# Tuning a nanobody against a Runella lipoprotein-sorting protein

Our target is an outer membrane lipoprotein-sorting protein from Runella, possibly just one domain of it: MSIPVSYWKLFVAFFVVNQLIAQNVRKVSATMTMRTAHKGKTINTRAELCYATSGRMVTLFPKPAELYVFNNSNGEIKVFDPTKNTVLQQQNATYSTETTQFFYFLHNRKADLGLSSMGFSLSQTKFEDGLMISTWKSPTPMAKSIKRVELVHKGQNPIFMKYIDPSERTIKKVYYYEYTKLGSVDFPQTITQIDYVTAKDSIITKTAYGALKINEQVTSTLLDFVIPANAKILK

Our starting binder is a nanobody: DVQLQESGGGLVQAGGSLRLSCAASGSILIFYLMGWWRQAPGKEREFVARISRDGDTDLADSVKGRFTISIDSAENTLALQMNRLKPEDTAVYYCFANFFLLYWGQGTQVTVSS

Folding the sequences together gives this model.
């Protein structure tokens, strides 16, 4: 007895449709945990977020009381406190979603992670042990604090950044790892930052993204949240 | 361009109290981590206290039980309550905050006389 031809047609159509849907990310939801360690003690921040590739992000910090943060690609930020029914709003380019990891990885900016947009200029590229190492010179306004950034790629993926001050001291390291597929792109689920206050004293922050979902898999309603019209506007 | 401004420093007798405040140019509530570091004359900068968005706090052993860190969301400030001050607490105190970068204030002087 042969298998009916209809099973093959359903099987093929299923594969084609799934491949096309998985390639284009329009929104992503995640859990975020930041663990900061200093002198053997760790403290934690947790959040839930949803990012639309159109440029909007909503982040929920559930503790100690719920707080909603809304930001967009234009640098507008709103902070809503549902317990007090208050909203603080501000305009600042620093809060733009175009300075976020979601923007860099989902909009094909992982070649420089926004360094050129911040005014850094590429001064050197070399290849060593299968890695690409690029050196980026700081713009004049930053030159007193940061002399250069070294950025390392494995293939197309950034894996390491190092910030160096005018005295040739390392002031920050960033590691990108635990890459996973998020639609058609590689996305680092874990980022470790080391901020050097002195050569012997550093703050280590590990950011982990979990429960990553895209498009129709996103059940979060964060992007649809509307701040109550009667919320008191703080200045 | 996040800007942090400390206030509340000054001269105090040993055993006294001071309250430091740190105001941010933007909403303080977006920071994942905030805190205080200090630098005494002739010494390296050292950690004092930090607080996370979740309300977890951590204090240096040398100030534990004497200092309290808090966020005042109504005032949009980070605070450091310093009680039972000792001459060794004399230092410039720096506010810091973490958003996408680590931001520092310009510092405020605390002097504890014996």
């Amino acid at each position: 007895m042969s298998i009916p031809v209809s099973y093959w047609k359903l099987f093929v159509a299923f594969f084609v449709v799934n491949q096309l849907i998985a390639q284009n990310v329009r929104k992503v939801s995640a859990t975020m945990t930041m663990r900061t360690a200093h002198k053997g003690k760790t403290i934690n921040t947790r959040a839930e977020l949803c990012y639309a590739t159109s440029g909007r992000m909503v982040t929920l910090f559930p503790k100690p009381a719920e707080l909603y943060v809304f930001n967009n690609s234009n640098g507008e930020i709103k902070v809503f406190d549902p317990t007090k029914n208050t909203v603080l709003q501000q305009q600042n380019a620093t809060y733009s979603t175009e300075t976020t990891q979601f923007f860099y990885f989902l909009h094909n900016r992982k070649a420089d992670l926004g360094l050129s947009s911040m005014g850094f200029s590429l001064s050197q590229t070399k290849f060593e042990d299968g890695l690409m190492i690029s050196t980026w010179k700081s713009p004049t306004p930053m030159a007193k604090s940061i002399k250069r950034v070294e950025l390392v790629h494995k293939g197309q993926n950034p894996i390491f950044m190092k910030y160096i001050d005018p005295s040739e001291r390392t002031i920050k390291k960033v590691y990108y790892y635990e890459y996973t597929k998020l639609g058609s792109v590689d996305f680092p689920q874990t980022i470790t930052q080391i901020d050097y206050v002195t050569a012997k004293d550093s703050i280590i922050t590990k950011t982990a993204y979990g429960a990553l979902k895209i498009n129709e898999q996103v059940t979060s309603t964060l992007l649809d949240f509307v701040i109550p019209a009667n919320a008191k506007i703080l200045k | 361009d996040v800007q942090l401004q400390e206030s509340g420093g000054g001269l105090v007798q040993a055993g006294g109290s001071l309250r430091l405040s740190c105001a941010a140019s933007g909403s303080i509530l977006i920071f994942y981590l905030m805190g205080w570091w200090r630098q005494a004359p002739g010494k390296e900068r050292e950690f004092v206290a930090r607080i996370s968005r979740d309300g977890d706090t951590d204090l240096a052993d040398s100030v534990k039980g004497r200092f309290t860190i808090s966020i005042d969301s109504a005032e949009n400030t980070l605070a450091l309550q310093m009680n039972r001050l000792k001459p060794e607490d004399t230092a410039v105190y720096y506010c810091f905050a973490n958003f996408f970068l680590l931001y520092w204030g310009q510092g405020t002087q605390v002097t504890v006389s014996s």

The site consists mostly of β-strands, with a short helical stretch at target residues A93 to Y95 and a few loop residues. Each chain is numbered sequentially, so nanobody positions follow no antibody scheme. All structures and binding outcomes here are computed, and none has been measured.

Each candidate is built on and compared with the best design so far, which we call the template. We begin with a nanobody that cannot be placed confidently on the target.

## 1. F99→Q

We start in the binder's CDR3 with F99→Q, and predicted binding is reduced. A polar amide replaces an aromatic ring, but neither design has a reliable pose, so we cannot point to a lost contact. The template stays.

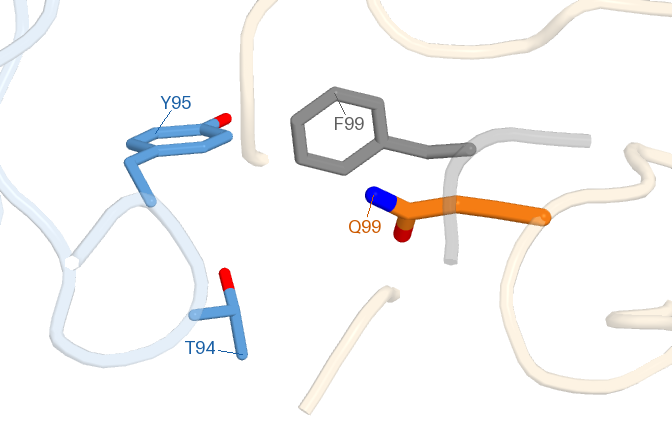
Binder F99→Q with target T94 and Y95; in these close-ups the old side chain is gray, the new one orange and the target's residues blue. The close-ups each come from a single predicted structure, whose polar contacts are dashed; the text counts only contacts that most of the models share.

## 2. R53→M and D58→G

Pairing R53→M with D58→G in CDR2 is expected to hurt. Two charges disappear, one of each sign. With the placement still uncertain, we cannot say which matters, and we keep neither substitution.

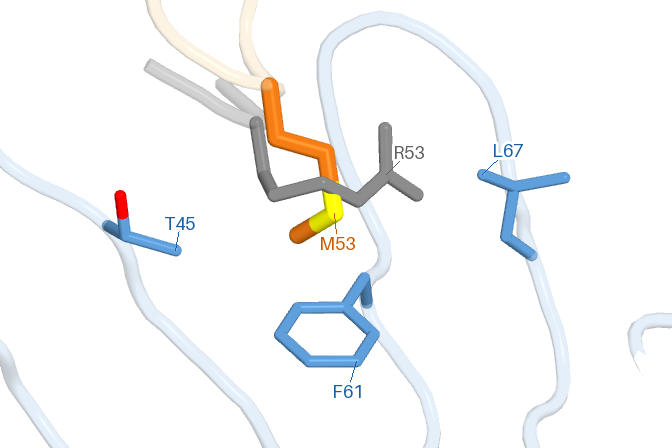
Binder R53→M with target T45, F61 and L67.

## 3. I30→V and F100→E

This candidate combines I30→V in CDR1 with F100→E in CDR3, and predicted binding falls. One substitution trims a methylene and the other trades a ring for an acid. There are no trustworthy contacts to interpret, and we drop both.

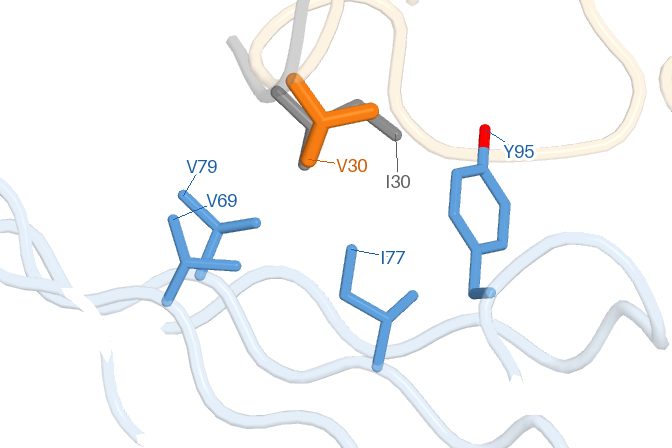
Binder I30→V with target V69, I77, V79 and Y95.

## 4. R53→Y and F100→S

With R53→Y and F100→S, predicted binding is reduced. CDR2 gains a ring while CDR3 loses one, yet the nanobody's position remains unresolved. We stay with the starting sequence.

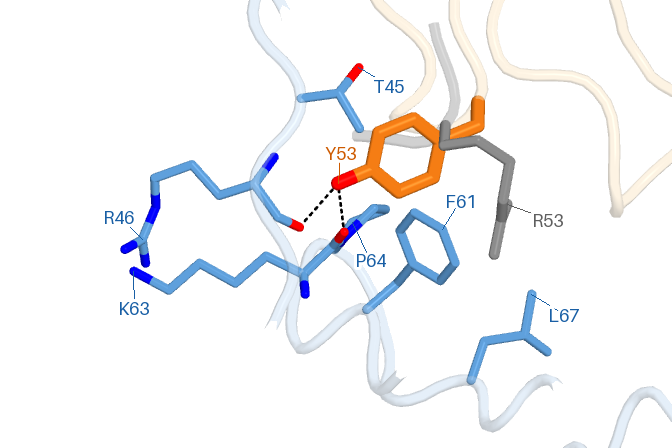
Binder R53→Y with target T45, F61, K63, P64 and L67.

## 5. L33→I and F100→G

L33→I in CDR1, together with F100→G, is expected to hurt, and we set it aside. Again no dependable pose emerges. Every candidate lacking F100 has fared worse, which suggests the ring is useful, though each also carries another substitution.

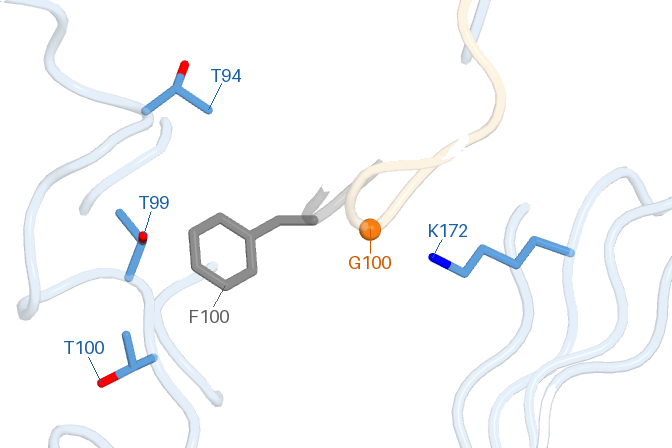
Binder F100→G with target T94, T99, T100 and K172.

## 6. S52→Y

On its own, S52→Y in CDR2 lowers predicted binding. Tyrosine needs much more room than serine, but without a settled pose, crowding is only a guess. Serine stays.

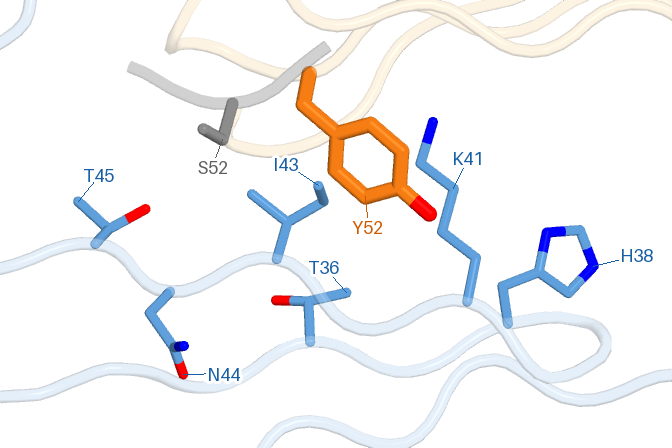
Binder S52→Y with target T36, H38, K41, I43 and T45.

## 7. I28→V and L33→F

Next come I28→V and L33→F, both in CDR1, and predicted binding is greatly improved. We now have a pose we can read. Binder F33 rests against target T36 on a strand, while V28 makes no consistent contact with the target.

A broad, rigid ring may help seat the loop on the sheet. Valine could also influence the loop's shape, however, so the credit belongs to the pair. This becomes our template.

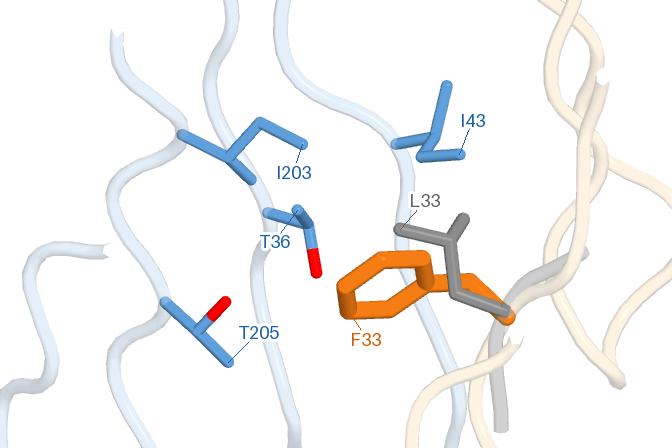
Binder L33→F with target T36, I43, I203 and T205.

## 8. R53→E

R53→E in CDR2 sharply reduces predicted binding. In the template, binder R53 lies along target T45, F61 and L67. Its side chain hydrogen-bonds to the backbone of K63, and its own backbone to T45.

Glutamate touches only target I43, and the whole nanobody shifts. CDR1 picks up contacts around target T36 to H38, but binder L29 leaves target L67, and binder D1 and V2 leave target T94. The likely lesson is that a shorter acid cannot match arginine's reach or donate its hydrogen bond. We keep R53.

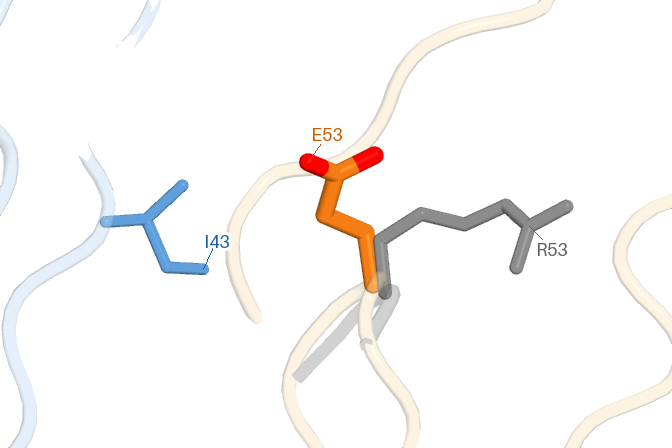
Binder R53→E with target I43, the old binder laid onto the new pose.

## 9. Y32→Q

Back in CDR1, Y32→Q is expected to help. The tyrosine sits against target M32, M34, T45 and F61, with a backbone hydrogen bond to T45. Glutamine gives up M32 and F61, but hydrogen-bonds to target T36 and T45 and to the backbones of M34 and I43.

An amide can both donate and accept hydrogen bonds, which plausibly suits these threonines and backbone groups better than a ring does. Nearby, binder F33 gains target I43, and binder R50 exchanges bonds to the target backbone for one to H38. We carry Q32 forward.

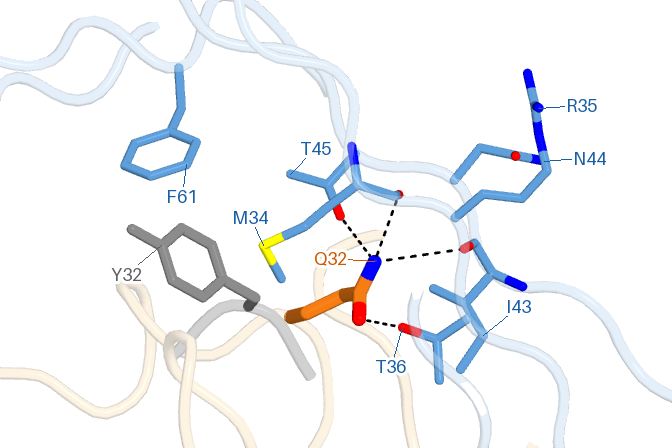
Binder Y32→Q with target M34, T36, I43, T45 and F61.

## 10. G26→V

At the start of CDR1 we try G26→V, and predicted binding is reduced. The glycine's backbone hydrogen-bonds to target Q90. Valine loses that bond and leans on target Y95, while binder I30 loses its own contact with Y95. A branched side chain may keep this backbone from approaching closely, so the template retains glycine.

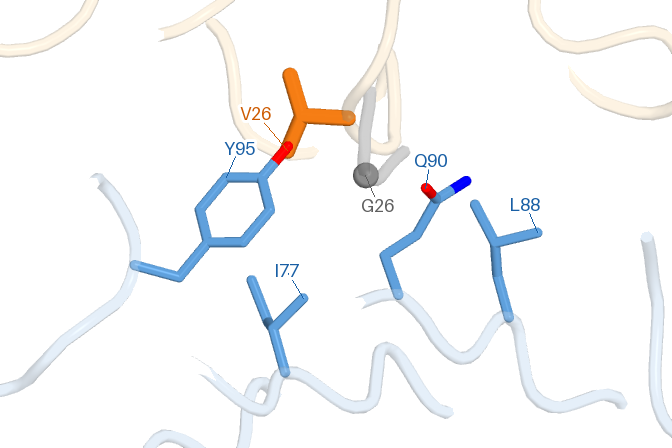
Binder G26→V with target I77, L88, Q90 and Y95.

## 11. L101→D and L102→N

In CDR3, L101→D and L102→N together improve predicted binding. Binder L101 only grazes target K172 and Q193, whereas D101 forms a salt bridge with K172. Binder L102 contacts target D195 and I203; N102 gives up I203 but adds a hydrogen bond to D195.

Polar side chains seem a sensible match for this charged patch, although the change reaches further. Framework W37 gains target H38 and D201, and binder F96 gains target I203, while Q32 loses its bonds to the target backbone. We cannot divide the credit, and both substitutions enter the template.

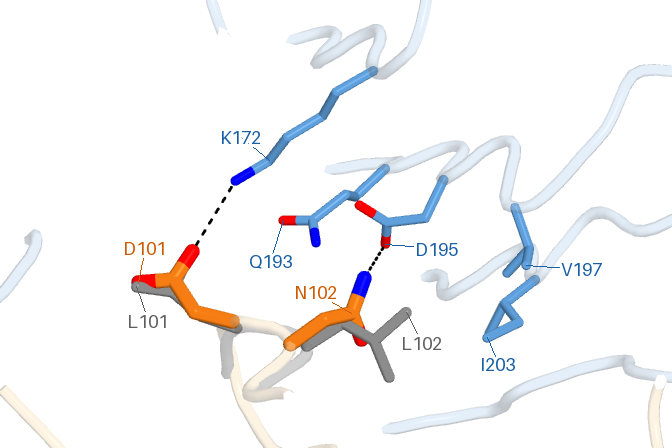
Binder L101→D and L102→N with target K172, Q193, D195 and I203.

## 12. F99→Y and N102→L

With F99→Y and N102→L in CDR3, predicted binding is essentially unchanged. The ring at binder position 99 moves from target M34 and F61 to Y95. The restored leucine loses the hydrogen bond to target D195 but regains I203. These trades may offset each other, and the asparagine's bond looks dispensable in this combination. We keep the template.

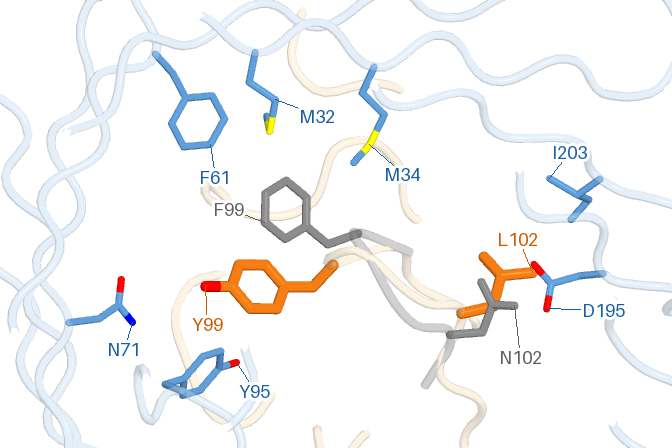
Binder F99→Y and N102→L with target M34, F61, Y95, D195 and I203.

## 13. F33→R and Y103→Q

Combining F33→R in CDR1 with Y103→Q in CDR3 is expected to hurt badly. Binder F33 bridges target I43 and I203; arginine keeps I43 and touches T36, but loses I203. Binder Y103 lies against target T94, whereas glutamine merely brushes Y95.

Binder D1 and V2 also lose their backbone bonds to target T94. Removing two rings plausibly loosens the fit at both sheet and helix, though we cannot tell which costs more. Both rings stay.

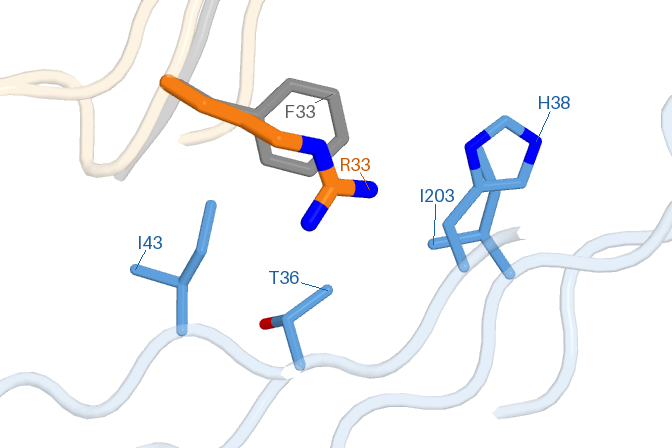
Binder F33→R with target T36, H38, I43 and I203.

## 14. G26→S and D101→Y

G26→S with D101→Y leaves predicted binding about the same. Binder G26 uses its backbone to bond with target Q90 and Y95, while serine bonds only to Y95, through its side chain. Binder Y101 trades the salt bridge with target K172 for a hydrogen bond to the backbone of T99.

Binder V2 and Y103 also lose target T94, so the contacts do not readily explain the tie. It does suggest that the salt bridge is replaceable. The template stands.

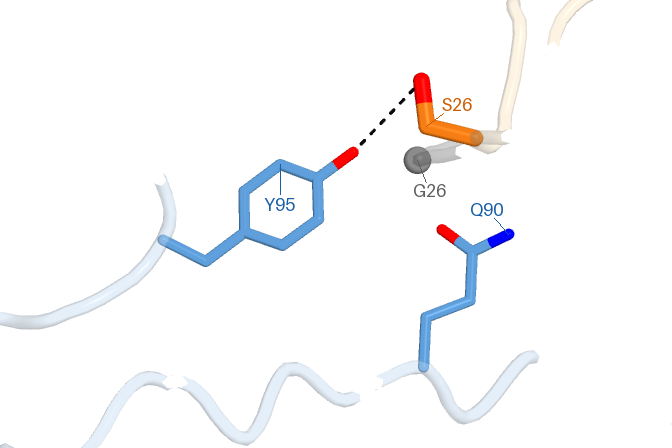
Binder G26→S with target Q90 and Y95.

## The best design

The best design is candidate 11, carrying I28→V, Y32→Q, L33→F, L101→D and L102→N. Its modelled interface is confident, and its predicted binding is greatly improved over the start.

Here is its sequence: DVQLQESGGGLVQAGGSLRLSCAASGSVLIFQFMGWWRQAPGKEREFVARISRDGDTDLADSVKGRFTISIDSAENTLALQMNRLKPEDTAVYYCFANFFDNYWGQGTQVTVSS

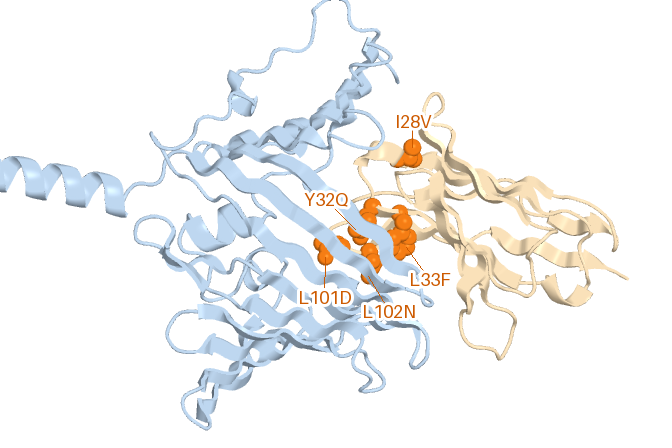
The final complex, with the target pale blue, the binder pale orange and the side chains that differ from the start as orange spheres.

## What this target wants

The predictions favor rings on the sheet's hydrophobic residues: binder F33 across target I43 and I203, and binder F99 and F100 around target M34. Binder Y103 adds a ring against the helix at target T94. Support for these rings comes mostly from paired substitutions, and tyrosine appears tolerable at 99.

Polar groups are favored where they find partners. Binder Q32, bonding to target T36 and T45, is the clearest case. Binder D101 and N102 help as a pair opposite target K172 and D195, although each can be replaced alongside another substitution with little predicted change.

The predictions also favor keeping arginine at binder position 53, beside target F61, and a small residue at 26, near target Q90 and Y95. They argue against glutamate at 53, valine at 26 and, in the starting sequence, tyrosine at 52 or glutamine at 99. Above all, they discourage reversing the charge at 53 or trading the rings at 33 and 103 together for polar side chains.